# Tuning a minibinder against an Acinetobacter heme-binding protein

The target was a heme-binding protein from Acinetobacter: MKKVIAGLTLALSMSSYSFAENVQLAKQYNLDLNTAEKLASNAEQACQQINKHLAVVVLDRGGQPLIIKRHETVGPHNALAAQKKAFTALSTKTPTTVFSQNARQNIESQNLTSFSELLLLGGGFPVLYQNEVVGAIGIAGSGGSKNDDWCAEQAIKMTFK

The starting design was a 68-residue minibinder: SAQEILEKAMLGMAYAGNYFIIDPTQKGYQEFKDYVREAAKEVAEEHKEQFLSTARAFIPYFEEKLAQ

Computed backbone of the complex, before any changes:
Amino acid sequence: MKKVIAGLTLALSMSSYSFAENVQLAKQYNLDLNTAEKLASNAEQACQQINKHLAVVVLDRGGQPLIIKRHETVGPHNALAAQKKAFTALSTKTPTTVFSQNARQNIESQNLTSFSELLLLGGGFPVLYQNEVVGAIGIAGSGGSKNDDWCAEQAIKMTFK
Amino acid sequence: SAQEILEKAMLGMAYAGNYFIIDPTQKGYQEFKDYVREAAKEVAEEHKEQFLSTARAFIPYFEEKLAQ
């Protein structure tokens, strides 16, 4: 008798949950850990081709780290720099090299440098899938923003081919 | 709404620009330019400079990639 009552109560609870559907919620792709690991590994492999080590951060759609990796020879600040570059690319939906050029030409965009979570330097890229920004990657410590950009570009290319 | 149109235009530009950066071709560069020109027609006047200034910021990066 109690098992039957408990089963009926659970069904009513599920029905009550359905009544909350007058609220619309977004359905969005999000980067998962497996893909984030591929991105980070491919970034390491790409930077290795130019004889460089790196710090790499991969963020999900919500800006939360899925992967933080720093080669031990790369200065310790570079993990945070990589995270800020990824967050900047995620927030602006724009590679940080491109966005930093735009910020120099636009006074309103220049005010973004006052936010501690942002870093307007090359090496940050949004990760896109089917016209959605699903996460971001950031790279620092590879010997300059051009190397950081190249490693990130190759990581995305190698992962999403 | 005007804001929704801008957001769609910016996302499409981000997608086209990122695709070109990963696989740079003259055809891809022309397609990016064509996209920007057509999308700018849909963007409200008060948003056009924001949209176009972002597009212009891609140009030096594209030209560097094509030279490689």
């Amino acid at each position: 008798m109690k098992k039957v009552i408990a089963g009926l109560t659970l069904a009513l609870s599920m029905s009550s949950y359905s009544f909350a559907e007058n609220v619309q919620l977004a359905k969005q792709y999000n980067l998962d850990l497996n893909t984030a690991e591929k991105l980070a590994s491919n970034a390491e492999q790409a930077c290795q081709q130019i004889n460089k080590h790196l710090a790499v951060v991969v963020l999900d759609r919500g800006g939360q780290p899925l992967i933080i990796k720093r080669h031990e020879t790369v200065g310790p600040h570079n993990a945070l720099a990589a995270q800020k570059k990824a967050f900047t690319a995620l927030s602006t939906k724009t590679p940080t090299t491109v966005f930093s050029q735009n910020a120099r030409q636009n006074i309103e965009s220049q005010n973004l440098t006052s936010f501690s979570e942002l870093l307007l330097l090359g090496g940050g890229f949004p990760v896109l899938y089917q016209n959605e920004v699903v996460g971001a990657i950031g790279i620092a410590g590879s010997g300059g923003s051009k190397n950081d950009d190249w490693c990130a570009e190759q990581a995305i290319k190698m992962t999403f081919k | 709404s005007a804001q929704e149109i801008l957001e769609k235009a910016m996302l499409g530009m981000a997608y086209a620009g990122n695709y070109f950066i990963i696989d740079p071709t003259q055809k891809g560069y022309q397609e990016f330019k064509d996209y920007v020109r057509e999308a700018a027609k849909e963007v409200a006047e008060e948003h056009k400079e924001q949209f176009l200034s972002t597009a212009r910021a891609f140009i030096p990066y594209f030209e560097e990639k094509l030279a490689q």

All structures here were predicted, and every change in binding was estimated from them by computer rather than measured.

## Helices 1 and 3 near target Lys93 and Val98

Round 1 tried A14E+A57V on the starting design, the first baseline. Binder Ala14, in helix 1, rested against target Lys93, and Ala57, in helix 3, against target Val98 and Asn102. The variant ranked lower and was dropped. It could not be placed reliably on the target. One or both sites may have lacked room for a side chain larger than alanine.

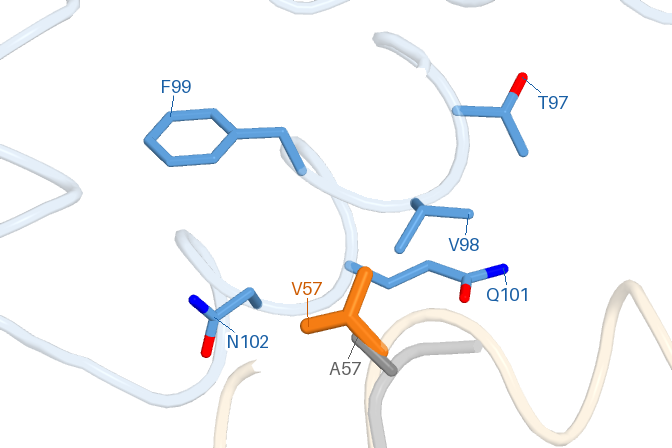
A57V laid onto the baseline's pose, with the old side chain in gray, the new one in orange and target residues, including Val98 and Asn102, in blue. Here and below, any dashes link polar atoms that lie close in one sampled model; the text counts only contacts that most of the models share.

In round 2, L11T+S53Q changed binder Leu11, which grazed target Lys93, Leu128, Asn131 and Val133, and binder Ser53, which hydrogen-bonded to target Asn102. The ranking hardly moved, so the baseline stayed. Thr11 formed a hydrogen bond to target Lys93, while Gln53 simply leaned on target Asn102. A bond gained on one helix may have offset a bond lost on the other.

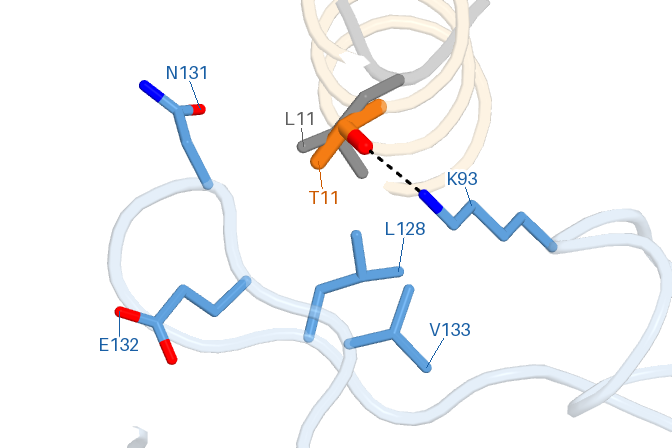
L11T beside target Lys93, Leu128, Asn131, Glu132 and Val133.

Round 3 combined P60K+Y61F. Binder Pro60 only brushed target Gln101, whereas Tyr61 lay against target Thr97, Val98 and Glu153 and hydrogen-bonded to that glutamate. The pair ranked about level with the baseline and was not kept. Phenylalanine lacks tyrosine's hydroxyl, but with no trustworthy structure for the variant, this was weak evidence that the hydrogen bond was dispensable.

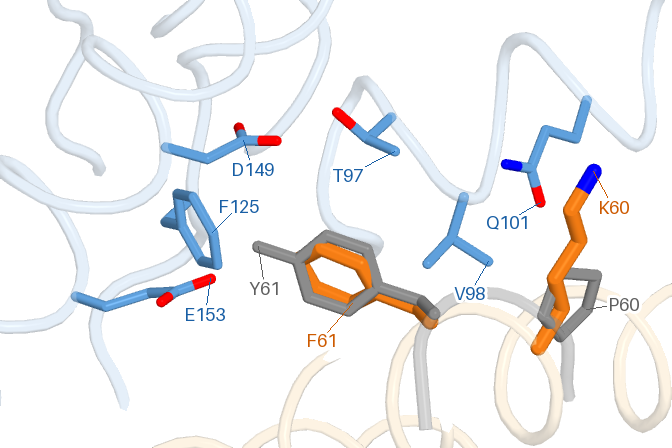
P60K+Y61F with nearby target residues, including Thr97, Val98, Gln101 and Glu153.

I21K+A57S followed in round 4. Binder Ile21 packed against target Phe125 and Glu153, and Ala57 against target Val98 and Asn102. This design ranked lower and was set aside. Its placement was uncertain. A charge beside the target's phenylalanine ring or a hydroxyl beside its valine could each have spoiled a nonpolar contact.

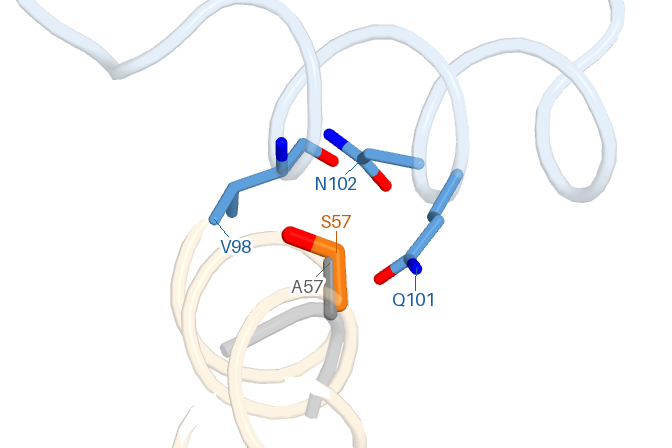
A57S overlaid on the baseline's pose, near target Val98, Gln101 and Asn102.

## Around and within the contact face

Round 5 made D34A+I59E, in binder helices 2 and 3, where neither original residue had a lasting contact with the target. The variant ranked about the same, leaving the baseline in place. Ala34 and Glu59 made no steady contact either, which probably explained the small effect.

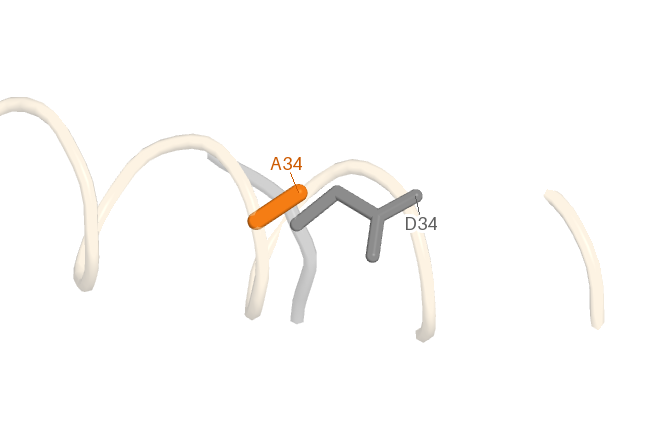
D34A, with no target residue near enough to be drawn.

In round 6, A14F+E64A altered binder Ala14, next to target Lys93, and binder Glu64, which formed a salt bridge with target Lys146. It ranked lower and was discarded. No dependable pose emerged. The ring may have been too bulky for position 14, and alanine cannot form a salt bridge, so either replacement could have been responsible.

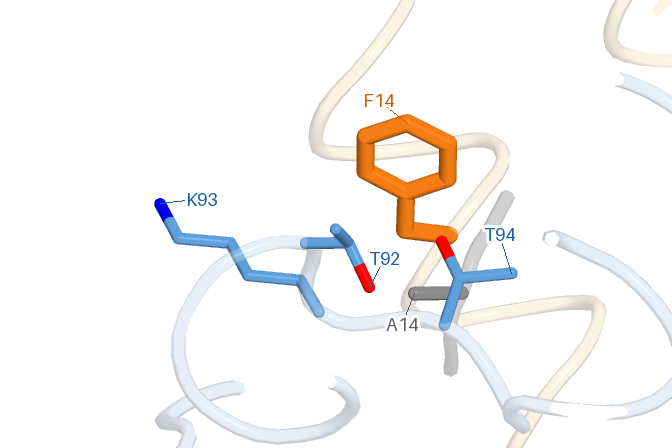
A14F next to target Thr92, Lys93 and Thr94.

Round 7 tested I21A+F58S. Binder Ile21 touched target Phe125 and Glu153, while Phe58 covered target Thr94, Pro95 and Val98. The result ranked below the baseline, which was retained. The new contacts could not be established, but both replacements removed nonpolar surface, making lost packing a likely cause.

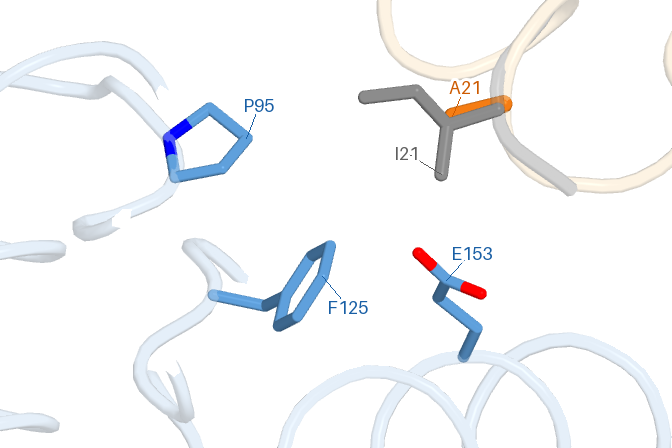
I21A superimposed on the baseline's pose, with target Pro95, Phe125 and Glu153.

Round 8 brought A57E+E64Q, changing the binder alanine that sat on target Val98 and Asn102 and the binder glutamate paired with target Lys146. It ranked lower and was not carried forward. Here too the pose was unresolved. Glutamate may have crowded position 57, and neutral glutamine could not preserve the charge pair. Valine, serine and glutamate at binder position 57 had all appeared in lower-ranked designs, suggesting a preference for alanine, although none was tried alone.

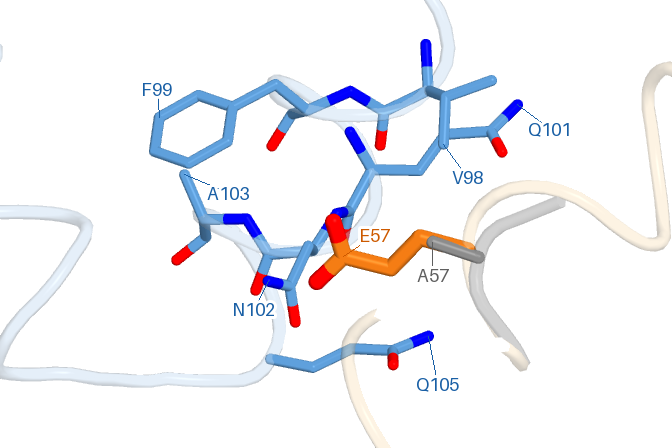
A57E placed on the baseline's pose, among target residues including Val98, Asn102 and Gln105.

## The Leu128 strand and nearby loops

Round 9 made a single replacement, N18Q. Binder Asn18, in helix 1, had rested against target Pro95 and Leu128. The variant ranked far higher and became the baseline.

Gln18 hydrogen-bonded to the backbone of target Leu128 and packed against that residue and target Ile156. Glutamine carries the same amide as asparagine on a chain one carbon longer, and that reach probably let it meet the strand's backbone. Backbone groups in a strand are held fairly still, so a partner must arrive at a suitable distance and angle.

Other contacts shifted too. Binder Leu11 settled onto target Lys93 and binder Ala14 onto target Leu128. Binder Ile22 traded target Lys157 for Lys161, and binder Tyr61 lost its packing with target Thr97.

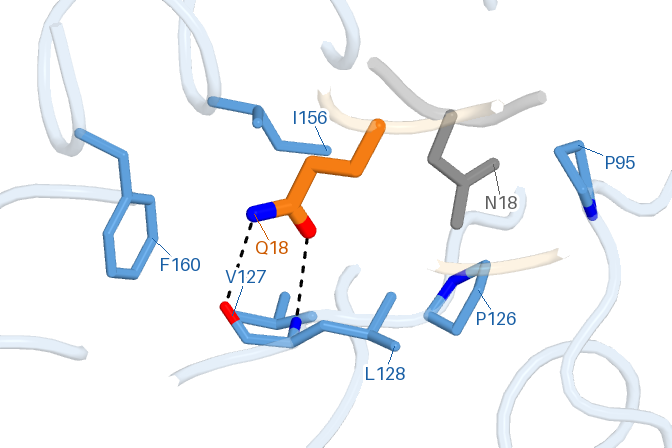
N18Q with surrounding target residues, including Pro95, Leu128 and Ile156.

Round 10 applied Y15T+F58Y to the Gln18 design. Binder Tyr15 lay against target Leu128 and Asn131, and Phe58 against target Thr94, Pro95 and Val98. This pair ranked far above the baseline, and both replacements were carried forward.

Thr15 made a hydrogen bond to target Asn131, Tyr58 kept the phenylalanine's packing partners, and binder Ile22 eased away from target Lys161. A short polar side chain may have suited the Asn131 loop, while tyrosine preserved a flat ring over the proline and valine. Because the replacements came together, neither could take the credit alone.

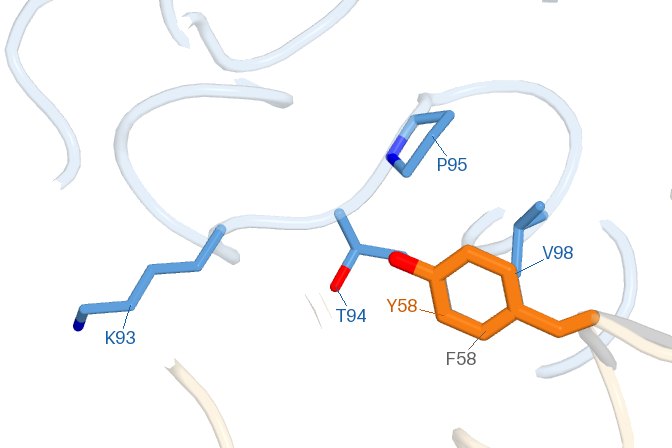
F58Y beside target Lys93, Thr94, Pro95 and Val98.

## The target helix from Glu153 to Phe160

In round 11, I22L+E42K changed binder Ile22, by then in only glancing contact with target Ile156, Lys157, Phe160 and Lys161, and binder Glu42, which had no regular target partner. The design ranked lower and was dropped. Yet Leu22 packed against target Ile156 and Lys157 and made a backbone hydrogen bond with target Lys161, while Lys42 remained without a partner. The contacts did not explain the decline.

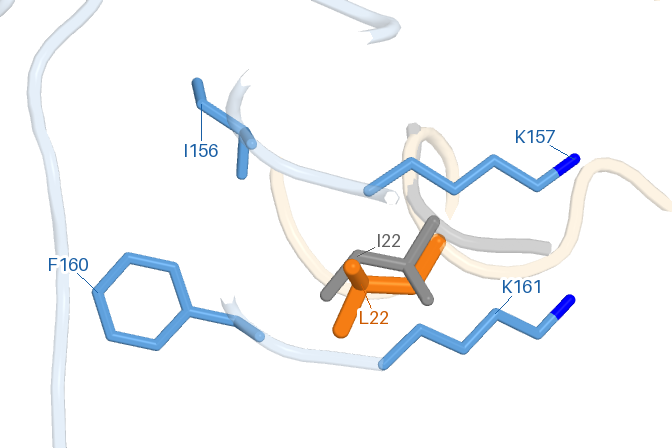
I22L near target Ile156, Lys157, Phe160 and Lys161.

Round 12 paired I21T+K65R. Binder Ile21 sat against target Phe125 and Glu153, and binder Lys65 both packed against that glutamate and formed a salt bridge with it. The ranking was essentially unchanged, and the baseline stood.

Thr21 kept only the Glu153 contact, while Arg65 bridged to target Asp149 as well as Glu153. Binder Ile22 and Tyr61 gained packing with target Ile156 and Glu153, respectively. Arginine's broad charged group can span neighboring acids, which may have compensated for the loss at target Phe125, or both replacements may have mattered little.

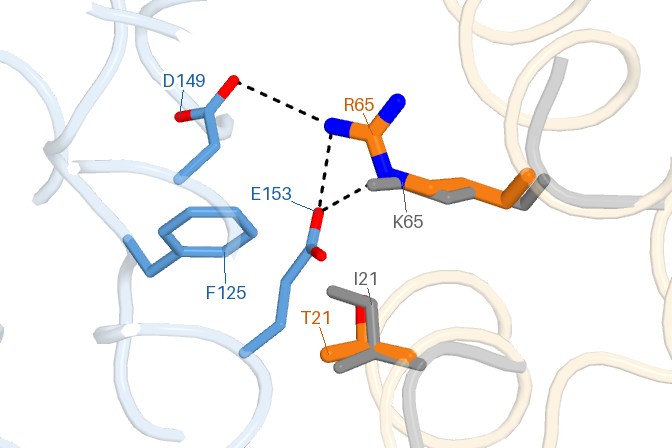
I21T+K65R with target Phe125, Asp149 and Glu153.

K65Y, alone in round 13, replaced the binder lysine salt-bridged to target Glu153. It ranked lower, so lysine stayed. Tyr65 still leaned on the glutamate but offered no positive charge. Together with the arginine variant, this suggested that charge pairing mattered here beyond simple contact.

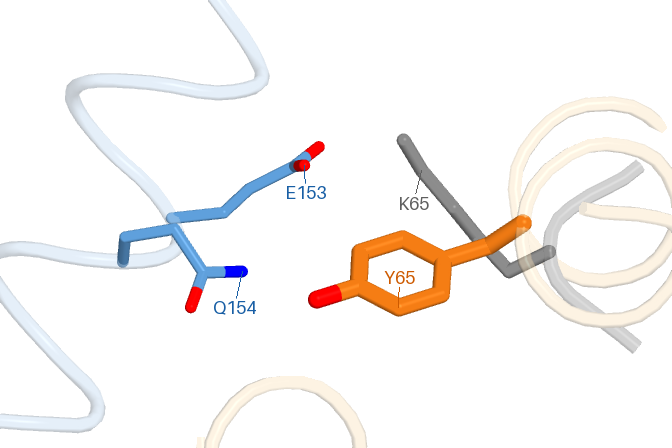
K65Y beside target Glu153 and Gln154.

## The Pro95 and Val98 patch and the binder's framework

Round 14 introduced T54Y+Y58I. Binder Thr54 skimmed target Thr94, Val98 and Asn102, and Tyr58 spread across target Thr94, Pro95 and Val98. The variant ranked far lower and was discarded.

Tyr54 reached target Phe99 and Asn102, but Ile58 held only target Val98, and binder Ala57 lost its packing on that valine. Binder Thr15 gained some packing with target Asn131. Branched isoleucine probably covered the patch less well than a ring, consistent with the serine variant in round 7, though the bulky Tyr54 might also have displaced helix 3.

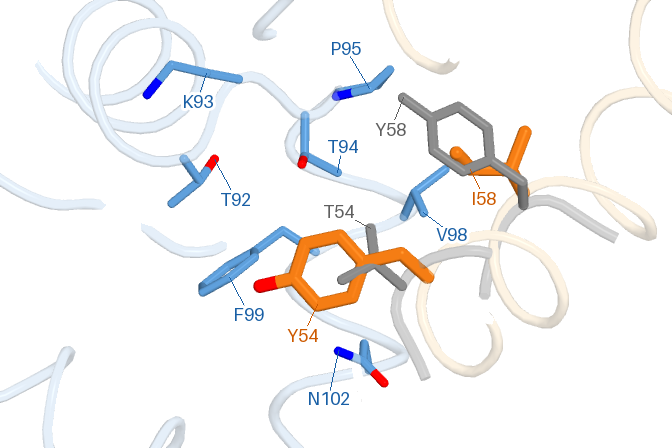
T54Y+Y58I among target residues including Thr94, Pro95, Val98, Phe99 and Asn102.

In round 15, Y19N+F62M exchanged binder Tyr19 in helix 1 and Phe62 in helix 3, neither in steady contact with the target. The design ranked higher and took over as the baseline. Asn19 and Met62 had no consistent target partners either, but neighboring binder Tyr61 gained packing against target Glu153. The helices may have settled a little differently, though the contacts gave no direct explanation.

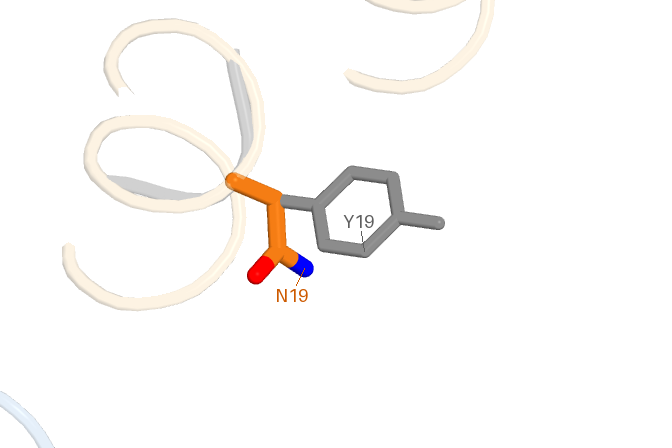
Y19N, with no target residue within drawing range.

## The surface at target Phe125

Round 16 tested I21A by itself. In this baseline, binder Ile21 packed against target Phe125, Glu153 and Ile156. The variant ranked about even, and isoleucine was retained.

Ala21 only just reached target Phe125 and Glu153. Binder Ile22 picked up packing with target Ile156 and Lys157, perhaps compensating, while binder Tyr61 and Lys65 lost packing with target Glu153. This tolerance made F58S the likelier cause of the decline in round 7, although the baseline had changed since then.

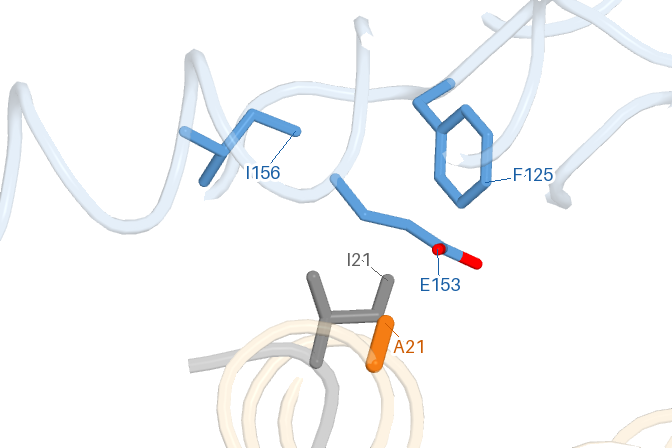
I21A near target Phe125, Glu153 and Ile156.

Round 17 tried T15Y+I21F. Binder Thr15 hydrogen-bonded to target Asn131, and Ile21 touched target Phe125, Glu153 and Ile156. The pair ranked lower and was not adopted.

Tyr15 lay against target Leu128, Gln130 and Asn131 without the hydrogen bond, and Phe21 met target Pro95, Phe125 and Glu153. Binder Ile22, Tyr61 and Lys65 changed contacts as in round 16, so those shifts alone seemed an unlikely cause. The result agreed with round 10 in pointing to threonine at position 15, but the larger ring at position 21 could also have contributed.

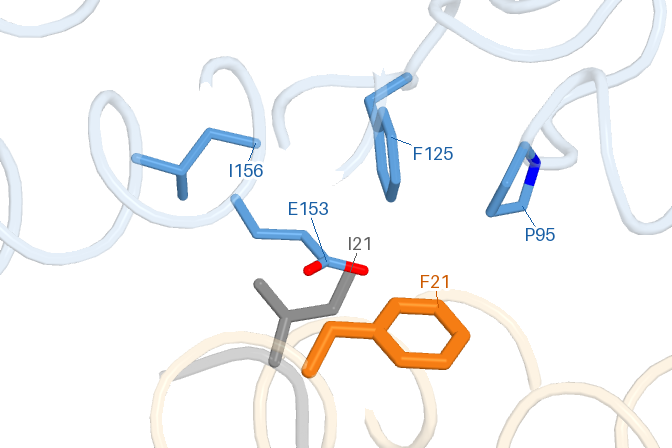
I21F with target Pro95, Phe125, Glu153 and Ile156.

## What this target wants from a binder

The best design was the baseline from round 15, carrying Y15T+N18Q+Y19N+F58Y+F62M. It ranked far higher than the start, and its interface was predicted with confidence.

Its sequence was: SAQEILEKAMLGMATAGQNFIIDPTQKGYQEFKDYVREAAKEVAEEHKEQFLSTARAYIPYMEEKLAQ

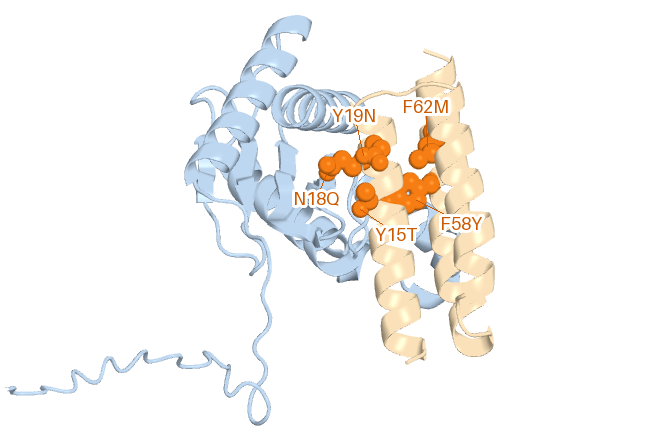
The whole final complex, with the target in pale blue, the binder in pale orange and side chains that differ from the start as orange spheres.

On binder helix 1, the predictions most clearly favored glutamine at position 18, long enough to hydrogen-bond to the backbone of target Leu128. Paired replacements also pointed to a small hydrogen-bonding threonine at 15, facing target Asn131, and a compact alanine at 14. Binder Leu11, Ile21 and Ile22 supplied the surrounding packing, with position 21 tolerating smaller side chains.

On helix 3, the predictions favored an aromatic ring at 58 over target Pro95 and Val98, alanine at 57, and a positive charge at 65 opposite target Glu153. The best design also kept Tyr61 hydrogen-bonded to that glutamate and Glu64 paired with target Lys146, though neither was tested alone. Away from direct contact, binder Asn19 and Met62 were favored as a pair.

The rankings argued against trading the charge at binder position 65 for a neutral ring. Less certainly, because the replacements came in pairs, they disfavored enlarging 14, 54 or 57, removing the ring at 58, neutralizing 64, and placing lysine or phenylalanine at 21. Extra contacts, as with leucine at 22, did not by themselves mean stronger predicted binding.